Designing a minibinder against a Nickievirus DUF2284 protein

The target is a DUF2284 domain-containing protein from Nickievirus, possibly just one domain of it.

Target sequence: MIDANLRTLKVHEEHGYTMKNGMCSRCGYNELCRSQSDEVSACKAYEPVLAFQSLAGCELSFNTVRLGSAWSKRVKPGSTVALVNKAGEKLASAIVEAVRVGPRIEMIAEHAAANHLMVARKAQQPNAELTRVLRNLYGPNYLARAETMTVIYLRINE

Starting binder: DDEDELYEELMDLQDQAEDLVEKLYRFGGNNEKIRSKLKKKIKKLVKVLKKLRKKDPDAKNFIREFIEEFQYFFPDDVVIEFEKILD

A model of the two together, with the target as the first chain:
């Protein structure tokens, strides 16, 4: 359980972590926003949350990858996202520059060199190293069945 | 075999749960039918994940990533059940 100074909305589950499917409950400004409501259906400040462990490799334009295609429906170029770590801390806001979706192997081949993890470690073989990172995160059996990947290009909004 | 069938069921349930979450997002409010369907899918998903945890030593890894990615979309009682799987 995350402590009280991180994402306190977990304690207030009606807005941050409940099945209230209002836009505000999934917004990166949720705990700080004073205009939030379960009835909001459109907001220019809406900021979906992307799980992010650190900002290493994020100094310029970079990408993050997600298995599946769900993120290709949640963001588009110009969208703002919140990068939030495991402890519930918002690390930064970022602007989406591009979204790509396709077969995982092709997405890795085309985009791994610009992935923030590969940039941060100065990967010599980014395709193989990103594949190894994903295998370590998900295990070989889950990864073998995750045939689609979404690539989200970002720039830190500051 | 049983592990392959569990992974197929996992992928189907995950897709269905994500679709239901997107429907709840799009409709922007309390939709009891969609919420009820989502809870049923999540309960089945938890059962499949528990079986995979016993059969695949790597299942703990993807369960953790799954929880970290989707904790903002699931009810807290469901997140608690996912966390129990990792215990």
């Amino acid at each position: 359980m995350i402590d009280a100074n991180l994402r306190t909305l977990k304690v207030h589950e009606e807005h941050g972590y409940t099945m209230k499917n209002g836009m505000c409950s999934r917004c990166g400004y949720n705990e700080l926003c004073r205009s939030q409501s379960d009835e909001v259906s459109a907001c220019k400040a809406y900021e979906p949350v992307l799980a992010f462990q650190s900002l290493a490799g994020c100094e310029l334009s970079f990408n993050t990858v997600r298995l599946g295609s769900a993120w290709s429906k949640r963001v588009k170029p110009g969208s703002t996202v919140a990068l939030v770590n495991k402890a519930g801390e918002k690390l930064a806001s970022a602007i989406v520059e591009a979204v790509r979706v396709g077969p995982r192997i092709e997405m890795i081949a085309e985009h791994a060199a610009a992935n923030h993890l590969m940039v941060a470690r100065k990967a010599q073989q980014p395709n193989a190293e990103l594949t190894r990172v994903l295998r370590n995160l998900y295990g070989p059996n889950y990864l073998a069945r995750a045939e689609t990947m979404t690539v989200i290009y970002l720039r830190i909004n500051e | 075999d049983d592990e392959d069938e569990l992974y197929e069921e996992l992928m189907d349930l995950q897709d269905q749960a994500e679709d239901l979450v997107e429907k709840l997002y799009r409709f922007g409010g309390n939709n009891e039918k969609i919420r009820s369907k989502l809870k049923k899918k999540i309960k089945k998903l938890v059962k499949v994940l528990k079986k995979l945890r016993k059969k695949d030593p790597d299942a703990k890894n993807f369960i953790r990533e799954f929880i970290e990615e989707f904790q903002y979309f699931f009810p807290d009682d469901v997140v608690i059940e996912f966390e129990k799987i990792l215990d």

All structures here, and all verdicts on whether binding rises, falls or holds, are computed rather than measured.

Round 1. Problem: Should I expect the binder swaps D56->E/E69->N to boost binding? Solution: No, a steep decline is predicted. Loop residue D56 hydrogen-bonds to target N141, and E69, in helix 3, forms a salt bridge with target R66. The swaps lengthen one acid and remove the other's charge. The variant cannot be placed reliably, so the starting design remains the running best.

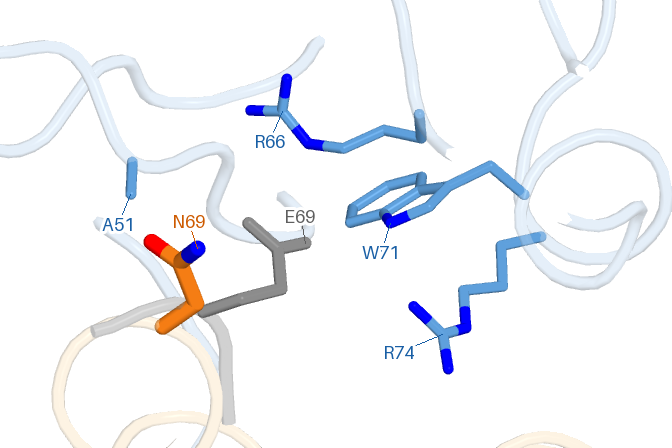
E69->N near target R66, W71 and R74, with the old side chain gray, the new one orange and target residues blue. Each close-up shows one of several predicted models, with close polar atoms joined by dashes; the text follows the consensus of the predictions, so the two can differ.

Round 2. Problem: Would F62->Y/E69->Y be preferred over the running best? Solution: No, the running best is predicted to bind far better. Binder F62, in helix 3, rests against target Y138 and Y142. An added hydroxyl may fit poorly there, and tyrosine cannot replace E69's salt bridge. With no trustworthy pose, either swap could be responsible.

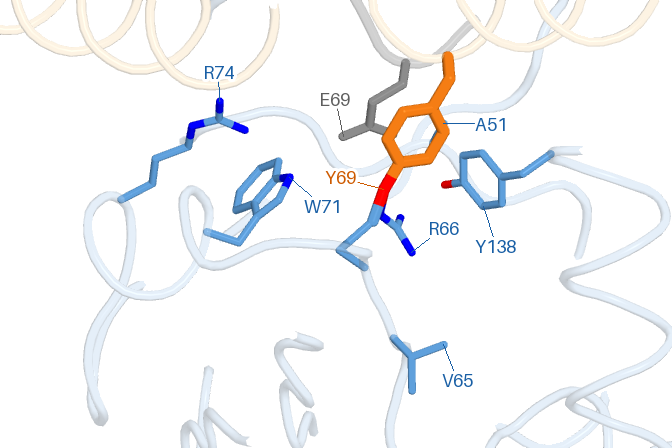
E69->Y near target R66, W71, R74 and Y138.

Round 3. Problem: True or false: with Y7->Q/D76->H, the binder no longer binds as well as the running best. Solution: True, it is predicted to bind far less well. Binder Y7, in helix 1, lies against target N141, Y142 and R145, while D76, in helix 4, has no lasting contact. Losing the ring is the likelier cause, but the swaps are not separated and the new pose is uncertain.

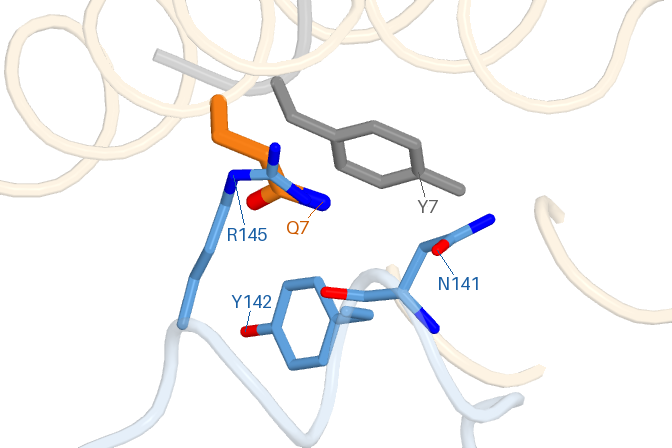
Y7->Q laid onto the earlier design's pose, beside target N141, Y142 and R145.

Round 4. Problem: Rate D56->E alone: helps, hurts, or neutral? Solution: It hurts badly in the prediction, leaving no dependable pose. The charge is unchanged, so the hydrogen bond to target N141, or the binder loop itself, probably needs aspartate's shorter reach. This swap alone could account for round 1.

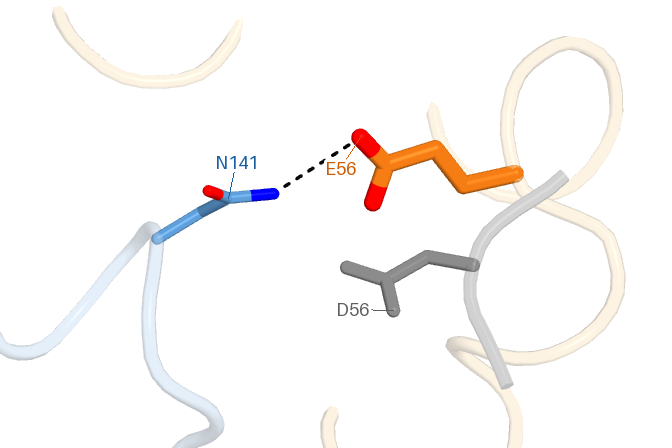
D56->E beside target N141.

Round 5. Problem: After L10->I, how well does this binder bind? Solution: Much less well, by prediction. Binder L10, in helix 1, touches target Y142, and the variant has no clear placement. Isoleucine is the same size but branches nearer the backbone, which may spoil the fit or strain the helix.

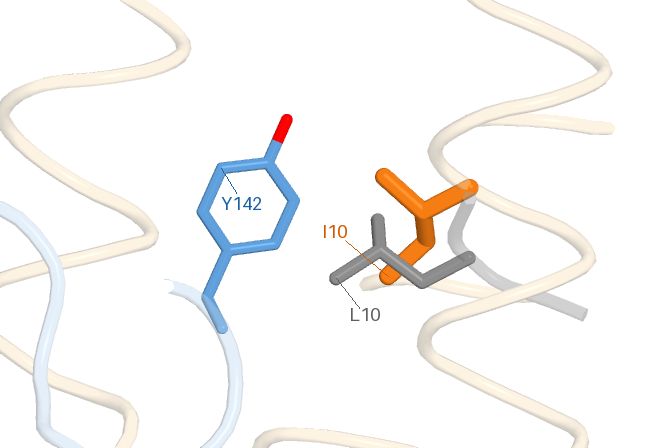
L10->I beside target Y142.

Round 6. Problem: Should I expect L24->N to boost binding? Solution: No, expect a decline. Neither residue at this helix 1 position keeps contact with the target, yet the pose moves. Contacts do not explain the loss; polar asparagine may disturb the binder's own packing.

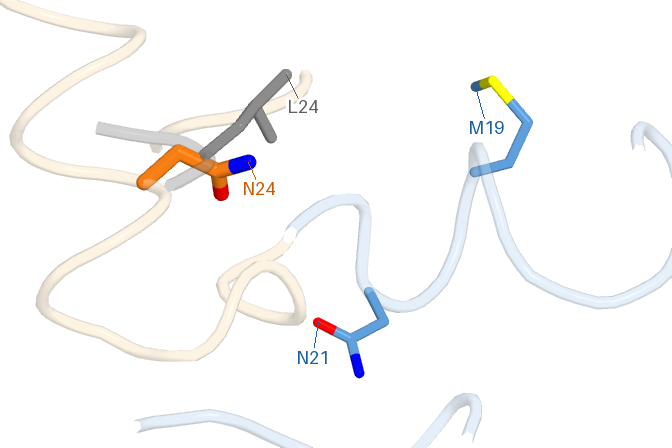
L24->N with target M19 and N21.

Round 7. Problem: Would G29->M/Y72->F be preferred over the running best? Solution: No, neither is predicted to bind appreciably better. Binder loop residue G29 grazes target N21 and D38, whereas methionine meets target M19. In helix 3, F72 keeps the tyrosine's contact with target V49 and adds V84. The pose shifts and binder E22 reaches target K73, but the extra contacts bring no clear benefit, and the swaps are dropped.

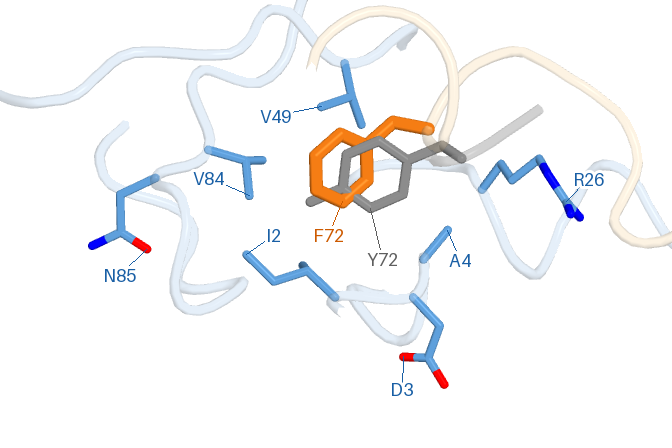
Y72->F near target V49 and V84.

Round 8. Problem: True or false: with N61->R/E65->R, the binder no longer binds as well as the running best. Solution: False, it is predicted to bind better, and becomes the running best. Both swaps are in helix 3. R61 keeps the hydrogen bond to the backbone of target N136 and adds contact with Y138. Binder E65 touched target L137 and Y138; R65 lies against Y138 and hydrogen-bonds to it. In the shifted pose, binder D19 also pairs with target K73. Long arginines suit an aromatic neighbor, and these gains apparently outweigh placing R65 near the like charge of target R66. Neither swap can claim sole credit.

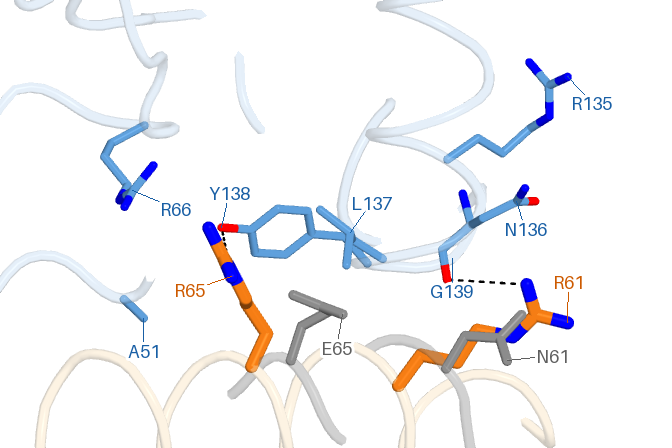
N61->R/E65->R near target R66, N136, L137 and Y138.

Round 9. Problem: Rate M11->F/D77->E: helps, hurts, or neutral? Solution: The pair is predicted to help, and both are carried forward. In helix 1, F11 retains methionine's contacts with target Y142 and R145 and extends to A146. Position 77, in helix 4, has no stable contact either way. As the pose adjusts, binder D56 settles against target N141 and binder F73 against target P48. The broad ring is a plausible source of the gain, though it is not tested alone.

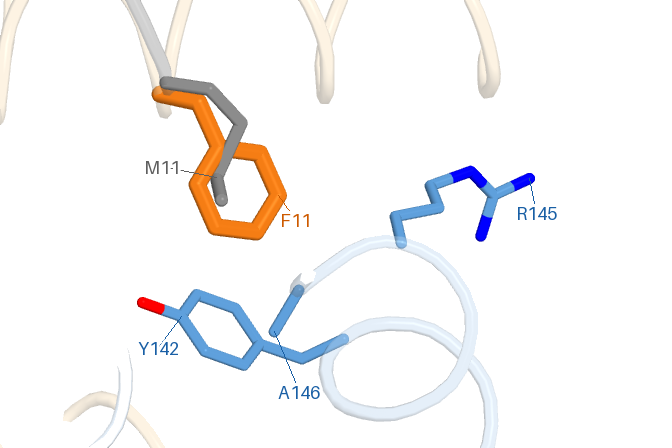
M11->F beside target Y142, R145 and A146.

Round 10. Problem: After E68->A/E69->K, how well does this binder bind? Solution: Far less well, by prediction. These helix 3 acids form salt bridges with target K86 and R66, respectively; their replacements merely brush target L6. The binder shifts, its Y72 leaving target V49 and its F73 leaving target P48. Removing one negative charge and reversing another probably suits this positive patch poorly.

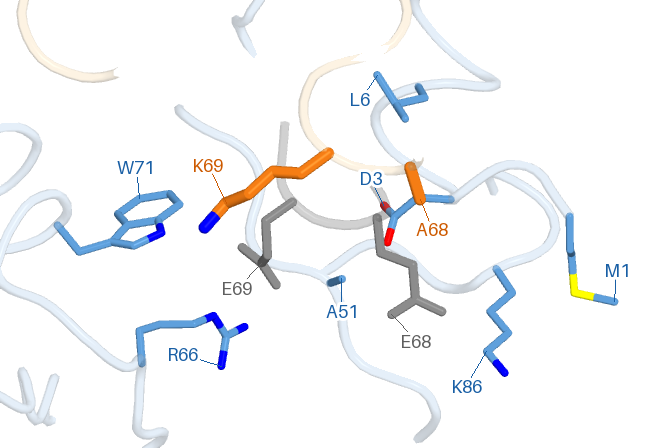
E68->A/E69->K with target L6, R66 and K86.

Round 11. Problem: Should I expect F62->Q/F73->L to boost binding? Solution: No, expect a large decline. Binder F62 sits against target Y138 and Y142, and binder F73 against target P48, W71 and R74. Polar glutamine and smaller leucine remove two rings from helix 3 at once. No reliable pose emerges, so their shares of the loss are unknown.

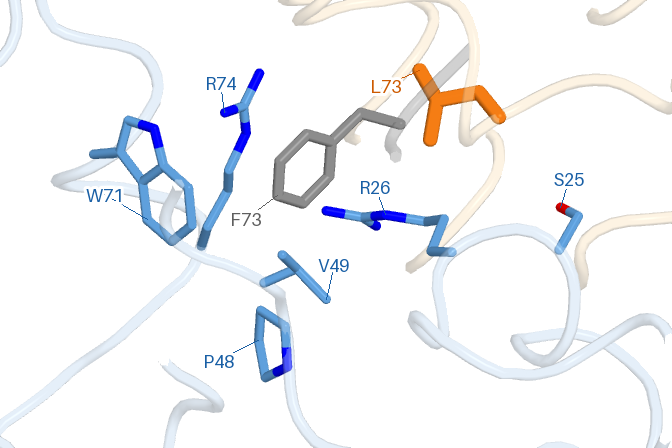
F73->L laid onto the earlier design's pose, near target P48, W71 and R74.

Round 12. Problem: Would E22->D be preferred over the running best? Solution: Yes, it is predicted to bind better and takes over as the running best. Binder E22, in helix 1, bridged to target R74 at the start but now only skims K73 and R74. D22 lies against that arginine and restores the salt bridge, while the shifted pose lets binder E18 form another with it. The shorter acid seems to position this stretch of helix better.

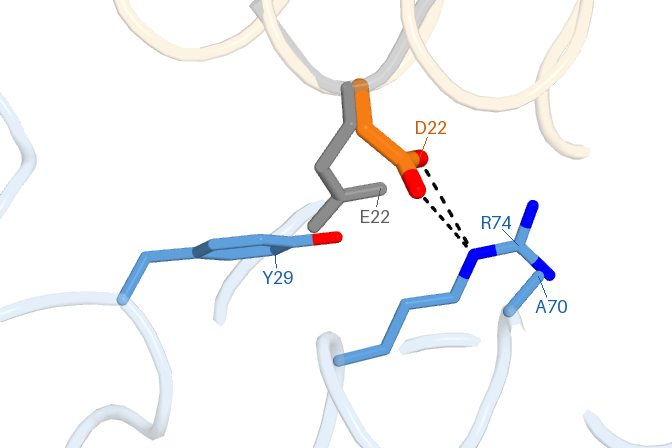
E22->D near target A70 and R74, with the old binder laid onto the new pose.

Round 13. Problem: True or false: with Y25->I/F62->P, the binder no longer binds as well as the running best. Solution: True, predicted binding falls sharply. Binder Y25, in helix 1, has no persistent contact by now, while I25 touches target Y46. P62 still meets target Y138 and Y142, but proline lacks an aromatic face and tends to distort helices. The pose changes, and despite some new contacts, binder E18, F66 and F73 lose target A70, Y142 and R74, respectively.

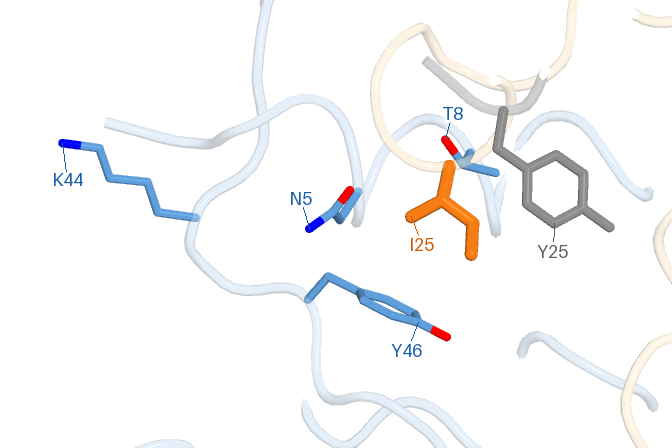
Y25->I near target K44 and Y46.

Round 14. Problem: Rate F74->I: helps, hurts, or neutral? Solution: It is predicted to hurt. This binder loop position has no regular target contact before or after. In the altered pose, binder D58 gains target G139, but binder D22 and F73 stop resting against target R74. The ring may support the interface from within the binder.

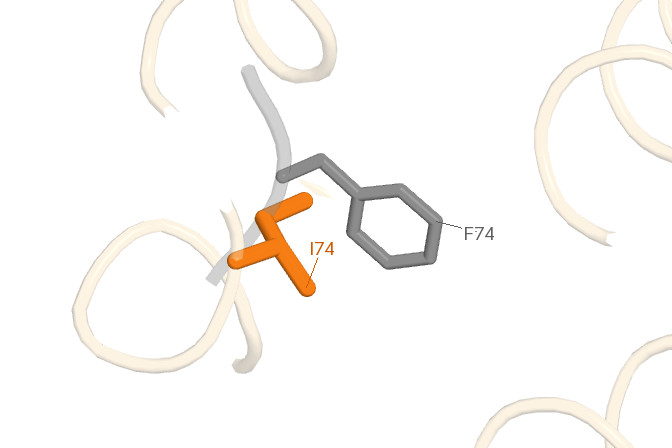
F74->I, with no target residue close enough to draw.

Round 15. Problem: After E5->K/F74->I, how well does this binder bind? Solution: Much less well than the running best, by prediction. Neither position holds a target contact, but the pose moves. Binder Y25 reaches target R74 while E18 and D22 lose contacts with it, and binder F73 leaves target W71. The drop exceeds that of F74->I alone, suggesting that reversing the charge in helix 1 adds harm, perhaps because the target face is positive.

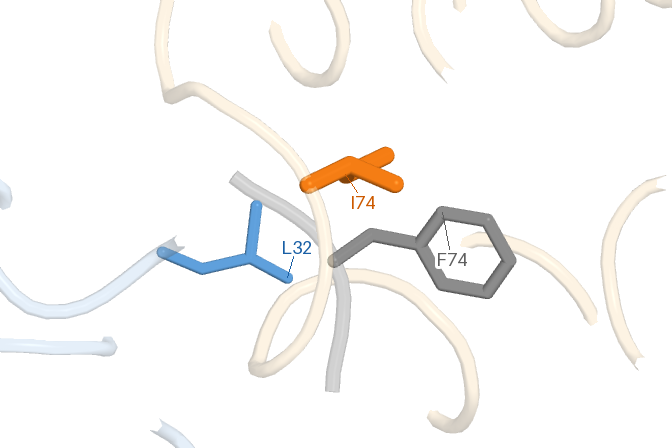
F74->I near target L32, with the old binder laid onto the new pose.

Round 16. Problem: Should I expect E32->K to boost binding? Solution: No, expect essentially no change. Neither side chain at this helix 2 position engages the target, which may explain why the charge reversal is tolerated despite a shift in pose. The running best stays.

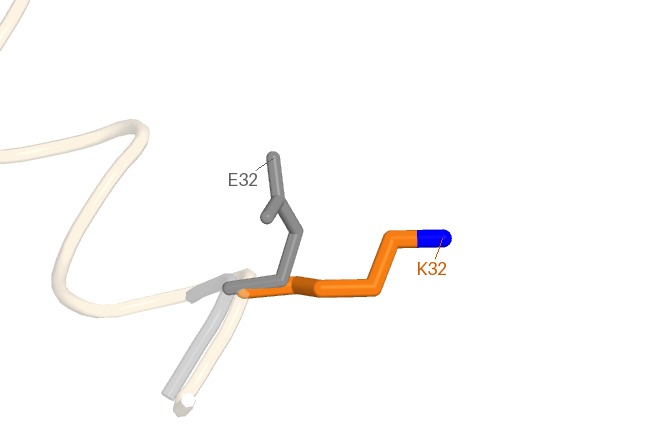
E32->K, with no target residue close enough to draw.

Round 17. Problem: Would Y25->I alone be preferred over the running best? Solution: No, predicted binding is about equal, and the swap is not kept. The pose shifts and isoleucine touches target M23, where tyrosine had no firm partner. This points to F62->P as the main cause of the loss in round 13.

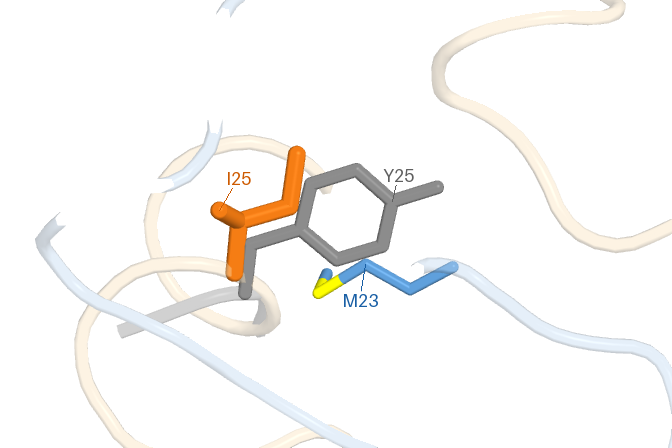
Y25->I beside target M23, with the old binder laid onto the new pose.

The best design overall comes from round 12 and carries M11->F/E22->D/N61->R/E65->R/D77->E. It is predicted to bind far better than the start, with a confidently modelled interface.

Final binder: DDEDELYEELFDLQDQAEDLVDKLYRFGGNNEKIRSKLKKKIKKLVKVLKKLRKKDPDAKRFIRRFIEEFQYFFPDEVVIEFEKILD

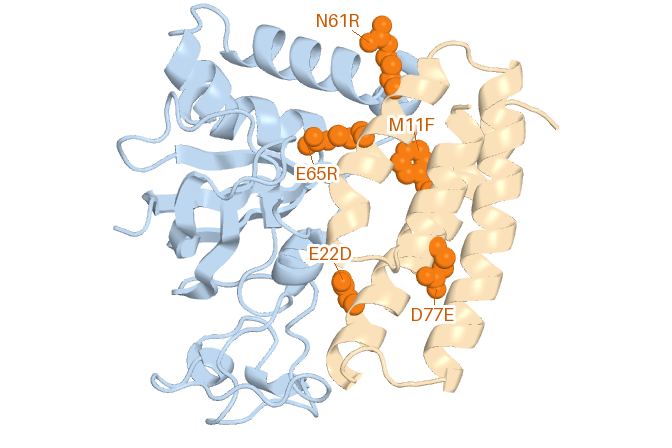
The whole final complex, with the target pale blue, the binder pale orange and side chains that differ from the start as orange spheres.

For this target, the predictions favor aromatic and hydrophobic cover around its Y138, Y142 and R145, supplied by binder Y7, L10, F11, F62 and F66. Binder R61 and R65, as a pair, add long side chains against target Y138, and the short D56 hydrogen-bonds to target N141. Binder rings Y72 and F73 cover a second patch formed by target P48, V49, W71 and V84.

Around these patches, the predictions favor acids facing the target's positive residues: binder D4 to target R145, E18 and D22 to R74, D19 to K73, E68 to K86 and E69 to R66. They disfavor lengthening binder D56, putting isoleucine at 10 or proline at 62, and combinations that strip interface rings or the acids at 68 and 69. They also favor keeping binder L24 and F74, which seem to matter without steadily touching the target.